The target is the cytochrome c-type biogenesis protein H Ig-like domain-containing protein of Neptuniibacter caesariensis.

Target sequence: MVTNVSIAEEQSSPVFQIGVTISNKLPTERFSQNWPVHVYLTSPGSKIPLSSKTTRLDQLPFKTTLTEKDNVLPMFTLKGHKELVLVVKISSSGDPHKTGSEDYRQVSPAFEISPNDKTSLSMTLSEQ

Starting minibinder sequence: SNEEEEYRRLERFIRREVEALDKKNGGIPRDDLEIFIRGLAEYVKDAPEEELKDLVEKYYEEFLEPYRRY

Here is the predicted structure of the unmutated complex.
């Protein structure tokens, strides 16, 4: 019975269960409901988007799972980072008349990752 | 070991090529460039040597769009 040991040890990678909600205190007149919302993991202080899902503002609250299967590019691995942050960006790119100054970004506190851990993260988008 | 020396040569080549491209494009913060360089070197470590320059150019160009978007 060798197969059970291989399965248990072989394929664990970090799993991040993420929930994003929006506060009624965030001014909604500045956004449109069809604007993209990028939900992604990165290294603290970095702009390198490691793992990401994209939704729309009208789809919040949004629940998703991020893993190595969601790497933005093949070389943007979650492995090897000691700490990560969760970033949520509401992007004005949904409106070709906007310049990006209306973008909203919120960054979580940094958290450590361990191999084989499952981490639950939640973020409430609010004016801060 | 011989494999460690080969990897160091690979990473040095990748670094040189990426840094040359980055100078032409106005420069990305050092810490982000390091993340890209190390990730790329590991990702292409088994590619044939003659393909490496083209792979670096390809992936450097491909990473600029998401880097600006996020």
């Amino acid at each position: 019975m060798v197969t059970n040991v291989s399965i248990a040890e072989e394929q664990s990678s970090p799993v991040f269960q993420i929930g994003v909600t929006i506060s009624n205190k965030l001014p909604t007149e500045r956004f449109s409901q069809n604007w993209p919302v990028h939900v992604y993991l990165t290294s603290p202080g970095s702009k390198i988007p490691l793992s990401s899902k994209t939704t729309r503002l009208d789809q919040l609250p949004f629940k998703t799972t991020l893993t190595e299967k969601d790497n933005v590019l093949p070389m943007f691995t979650l492995k090897g980072h000691k700490e990560l942050v969760l970033v949520v960006k509401i992007s004005s790119s949904g409106d070709p008349h906007k310049t990006g100054s209306e973008d909203y970004r919120q960054v979580s506190p940094a958290f450590e990752i361990s191999p084989n851990d499952k981490t639950s993260l939640s973020m409430t988008l609010s004016e801060q | 070991s011989n494999e460690e020396e080969e990897y160091r040569r690979l990473e040095r080549f990748i670094r040189r090529e990426v840094e040359a491209l980055d100078k032409k494009n106005g420069g990305i913060p050092r810490d982000d460039l390091e993340i890209f360089i190390r990730g790329l070197a590991e990702y292409v470590k088994d590619a044939p040597e003659e393909e490496l320059k083209d792979l670096v150019e390809k992936y450097y160009e491909e990473f600029l769009e998401p880097y600006r978007r996020y």

All structures and outcomes here come from computational prediction, and real binding may differ.

## Design 1: Y70D

The binder's last residue, Y70, lies against target H38, Y40, P49 and S52. It hydrogen-bonds to S52 and, through its backbone, to Y40 and R105. With Y70D, the design is predicted to bind far worse and cannot be placed reliably on the target. A short, charged aspartate probably cannot cover the surface that the ring does.

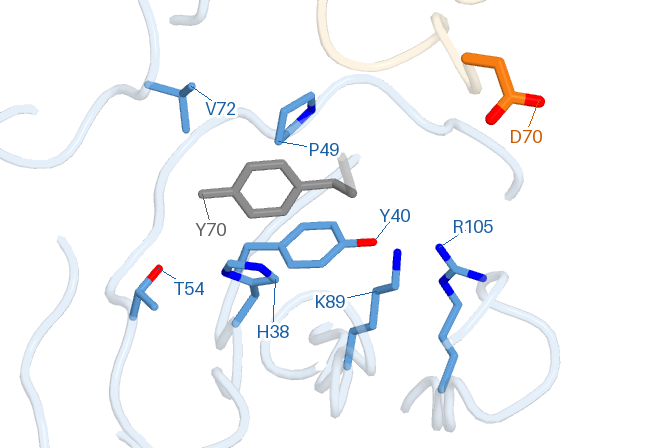
Y70D overlaid on the earlier pose near target H38, Y40 and P49, with the old side chain gray, the new one orange and target residues blue. These views use one predicted model apiece and draw its polar contacts as dashes; some don't hold up in repeat predictions, and the text doesn't count them.

## Design 2: F63Y

F63Y adds a hydroxyl to a ring in binder helix 3 that rests on target I48 and F76. Predicted binding is much worse, and the binding mode becomes uncertain. This nonpolar patch may offer the hydroxyl neither room nor a partner.

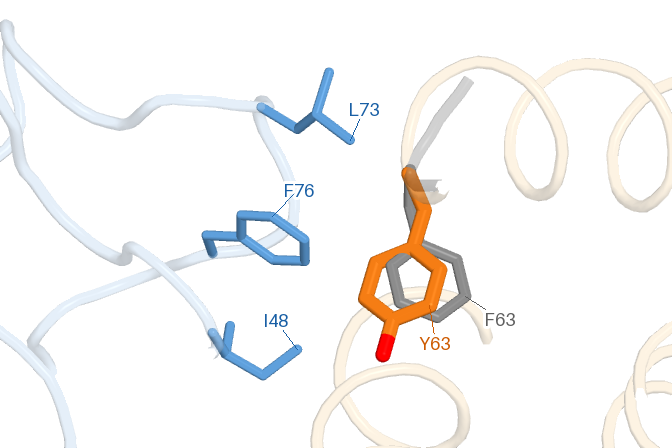
F63Y beside target I48, L73 and F76.

## Design 3: F36Y+F63I

F36, in binder helix 2, contacts target M75 and F76, while F63 contacts I48 and F76. F36Y+F63I is predicted to bind worse. Y36 retains only M75 and I63 only F76, although binder Y70 picks up target V72. Thinner hydrophobic packing may be responsible, through either substitution or both.

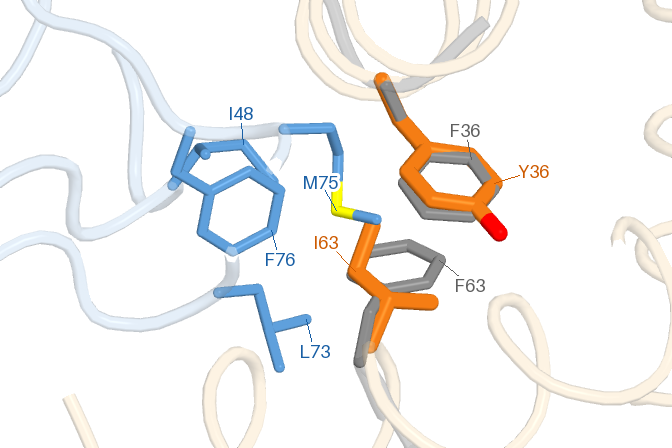
F36Y+F63I with target I48, M75 and F76.

## Design 4: I35N+Y67S

Binder I35 and Y67 both meet target I48, from helices 2 and 3, and Y67 also touches K47. I35N+Y67S is expected to bind far worse. N35 only grazes target S43, S67 makes no lasting contact, and binder D32 no longer packs against target S46. The smaller polar side chains likely leave I48 poorly covered.

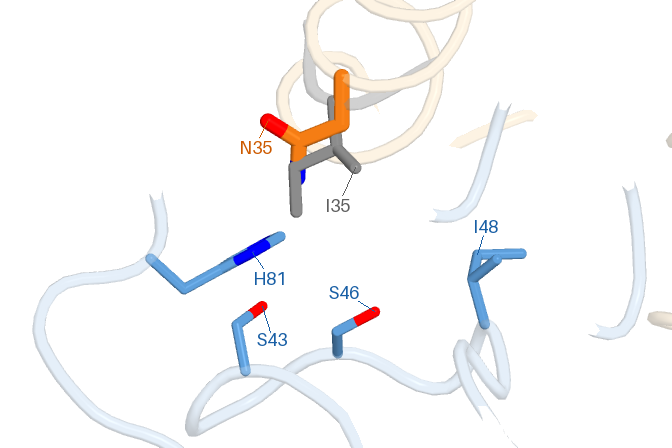
I35N near target S43, S46 and I48.

## Design 5: D32L+F63L

D32, in binder helix 2, hydrogen-bonds to target S46 and the K47 backbone, and touches S46 and I48. D32L+F63L replaces it along with the ring resting on target I48 and F76. The prediction is for much worse binding, with no dependable arrangement of the complex. Leucine supplies neither aspartate's hydrogen bonds nor phenylalanine's broad face, and either loss could matter.

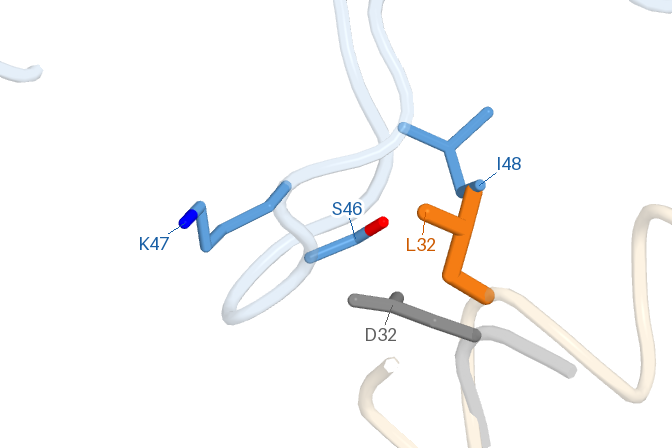
D32L overlaid on the earlier pose, by target S46, K47 and I48.

## Design 6: P29E+R69M

P29 sits in a binder loop without persistent target contact. R69, in helix 3, touches target H38 and hydrogen-bonds through its backbone to K89. P29E+R69M is predicted to bind better and becomes the incumbent. E29 also stays clear of the target, while M69 keeps the backbone bond but loses H38, so the contacts do not explain the gain. A more negative binder might suit the target's nearby lysines.

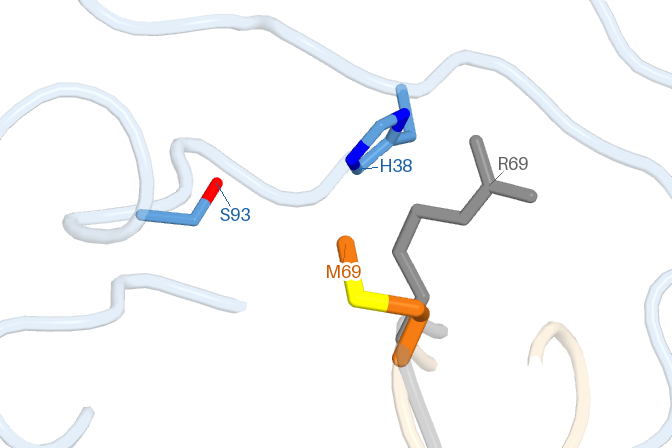
R69M near target H38 and S93.

## Design 7: L40M+Y70R

Binder L40, in helix 2, just brushes target M75, whereas Y70 covers H38, Y40 and P49 and bonds to S52 and R105. Against the incumbent, L40M+Y70R is predicted to bind far worse, and its position on the target is unresolved. Arginine may be repelled by target K89 and R105, though M40 could also contribute.

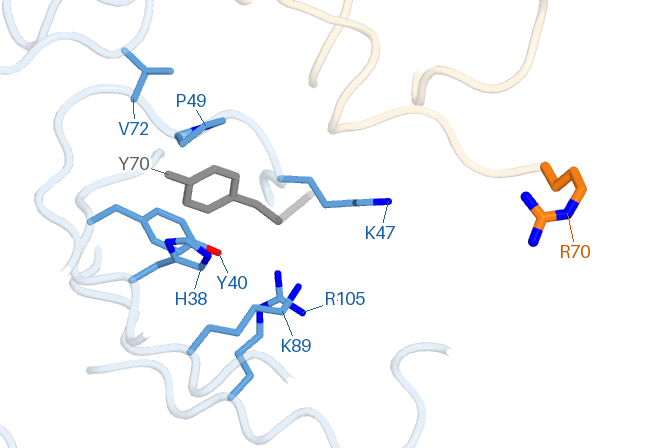
Y70R overlaid on the earlier pose, among target H38, Y40, K89 and R105.

## Design 8: F36L+F63Y

F36L+F63Y alters the two binder rings that share target F76, with F36 also touching M75 and F63 touching I48. Modelled binding is much worse, and no trustworthy complex emerges. F63Y alone was similarly damaging in design 2, so little can be learned about L36.

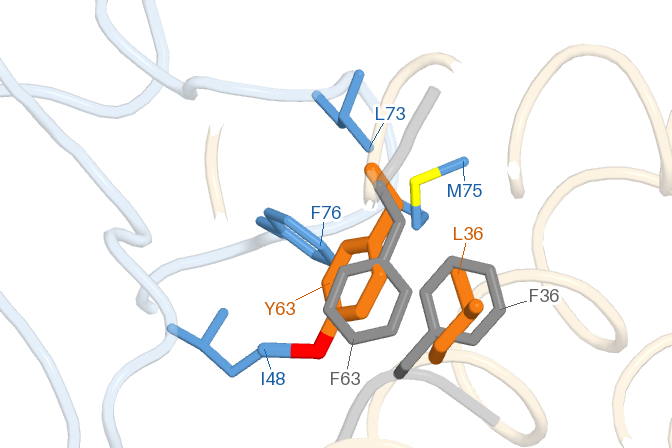
F36L+F63Y around target I48, M75 and F76.

## Design 9: Y70V

Y70V puts a small hydrophobic side chain in place of the binder ring that spans target H38, Y40 and P49 and bonds to S52. The design is predicted to bind worse. V70 keeps Y40, P49 and the backbone bond to R105 but loses H38 and S52, and binder F36 parts from target M75. Valine seems to fill only part of the site.

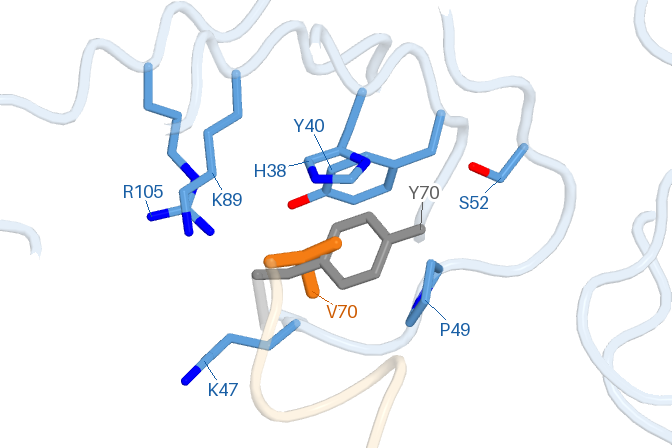
Y70V with target H38, Y40, P49 and S52.

## Design 10: L40H

L40H replaces a binder leucine that has only marginal contact with target M75. Predicted binding becomes far worse, with no well-defined placement. So light a contact does not account for this, but a polar ring might disturb the packing of the binder's own helices.

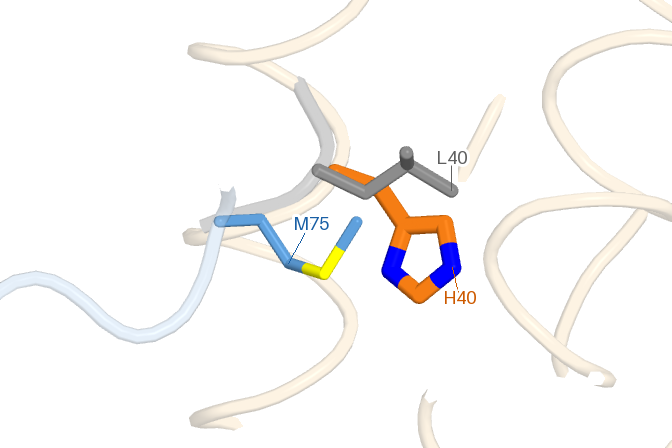
L40H overlaid on the earlier pose, near target M75.

## Design 11: D32E+Y70F

D32E+Y70F lengthens the binder acid that bonds to target S46 and K47, and removes the hydroxyl from the ring at target S52. Conservative as both substitutions are, the design is expected to bind far worse, and its pose is uncertain. Precise hydrogen bonding may matter at one or both sites.

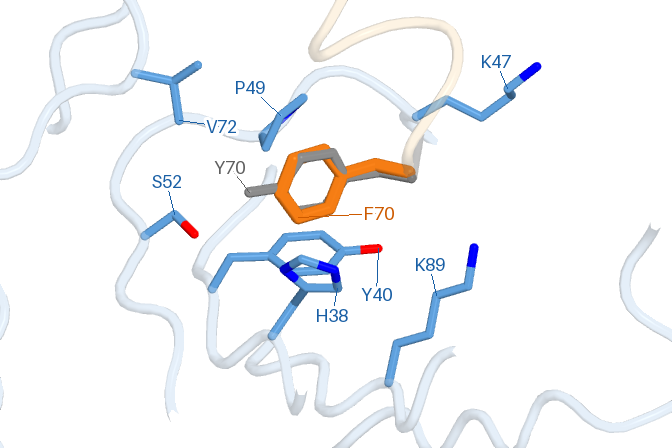
Y70F among target H38, Y40, P49 and S52.

## Design 12: F36Y+Y43A

In binder helix 2, F36 contacts target M75 and F76, and Y43 lies over P74 and M75. F36Y+Y43A is predicted to bind much worse. Y36 keeps both contacts, but A43 reaches only M75. Uncovering P74 is a plausible cause, although the added hydroxyl at position 36 may also carry a cost.

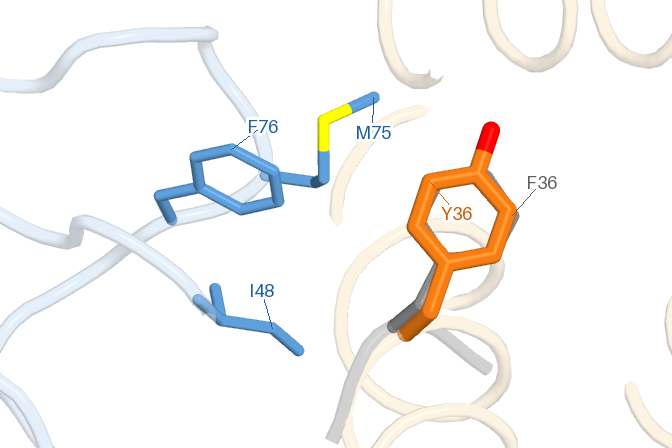
F36Y beside target M75 and F76.

## Design 13: I35A+G39A

I35 rests on target I48, and G39, one turn further along binder helix 2, scarcely reaches target M75. I35A+G39A is predicted to bind better and takes over as the incumbent. A39 now packs against M75, while A35 only skims I48 and binder F36 loses M75. The methyl at position 39 may fill a gap and steady the helix, but neither substitution is tested alone.

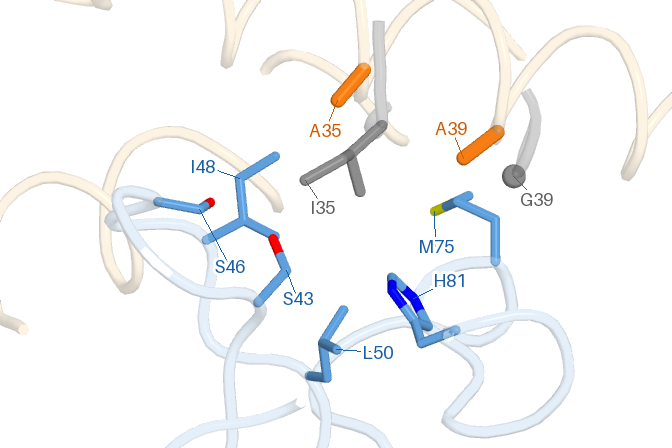
I35A+G39A near target I48 and M75.

## Design 14: P66V

P66, in binder helix 3, touches only target V72. With P66V, predicted binding is better, and the substitution is carried forward. V66 contacts target P49, V72 and L73, while binder F36 regains M75 and A39 extends to F76. The branched side chain appears to fit this hydrophobic patch more fully, and removing proline may also regularize the helix.

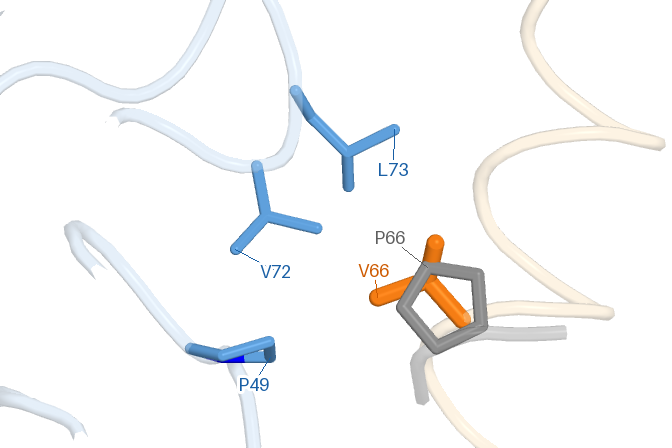
P66V with target P49, V72 and L73.

## Design 15: Y67L+Y70K

Binder Y67 lies along target K47 and I48, and Y70 occupies the site of H38, Y40, P49 and S52. Y67L+Y70K is expected to bind far worse. L67 hardly meets K47, and K70 retains only P49 while forming a backbone bond to K89. Binder D32, F36 and M69 also lose contacts. Binder E29 gains a salt bridge to target K47 and E62 reaches L73, but these apparently cannot make up for two lost rings.

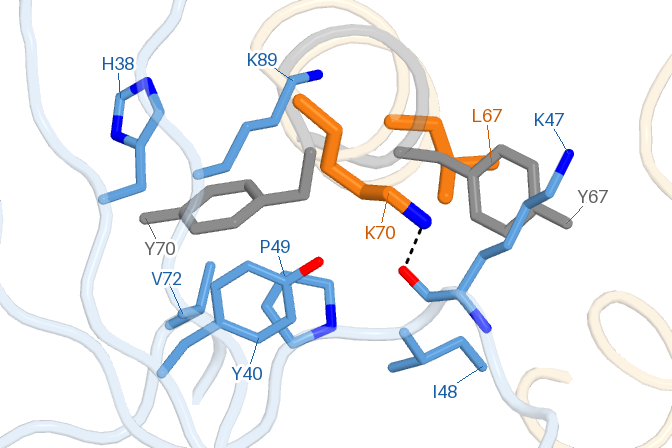
Y67L+Y70K among target Y40, K47, I48, P49 and K89.

## Design 16: Y43F

Y43F removes the hydroxyl from the binder ring over target P74 and M75. The design is predicted to bind about as well as the incumbent, which stays in place. F43 keeps both contacts, and binder M69 gains one with target P96. The ring, more than its hydroxyl, seems to do the work here.

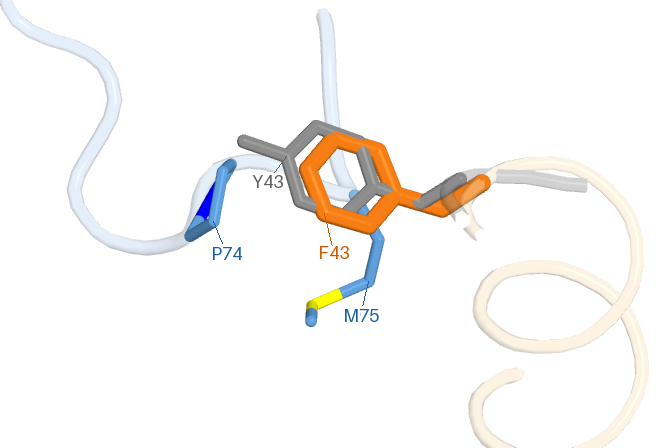
Y43F beside target P74 and M75.

## The resulting binder

The best binder is design 14, carrying P29E+I35A+G39A+P66V+R69M. It is predicted to bind far better than the starting design, with a confidently modelled interface.

Final sequence: SNEEEEYRRLERFIRREVEALDKKNGGIERDDLEAFIRALAEYVKDAPEEELKDLVEKYYEEFLEVYRMY

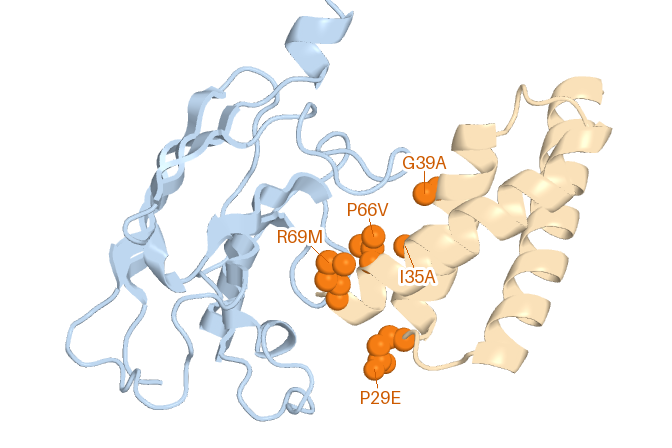
The whole final complex, with the target pale blue, the binder pale orange and side chains that differ from the start as orange spheres.

## What the target favors

The predictions favor a hydrophobic face over target I48, P49 and V72 to F76. The binder supplies it with phenylalanines at 36 and 63, tyrosine or phenylalanine at 43, and valine at 66, the only individually demonstrated gain. Y67 covers target K47 and I48, and Y59, never varied, touches M75. Alanines at 35 and 39 are favored as a pair, as are E29 and M69.

Two polar anchors complete the predicted interface: binder D32 at target S46 and K47, and binder Y70, which packs against H38, Y40 and P49 and bonds to S52 and R105. The clearest things to avoid in the binder are aspartate or valine at 70, tyrosine at 63 and histidine at 40. Every other replacement of D32, F36, F63, Y67 or Y70 is also disfavored, though only in paired substitutions that leave the individual costs unknown.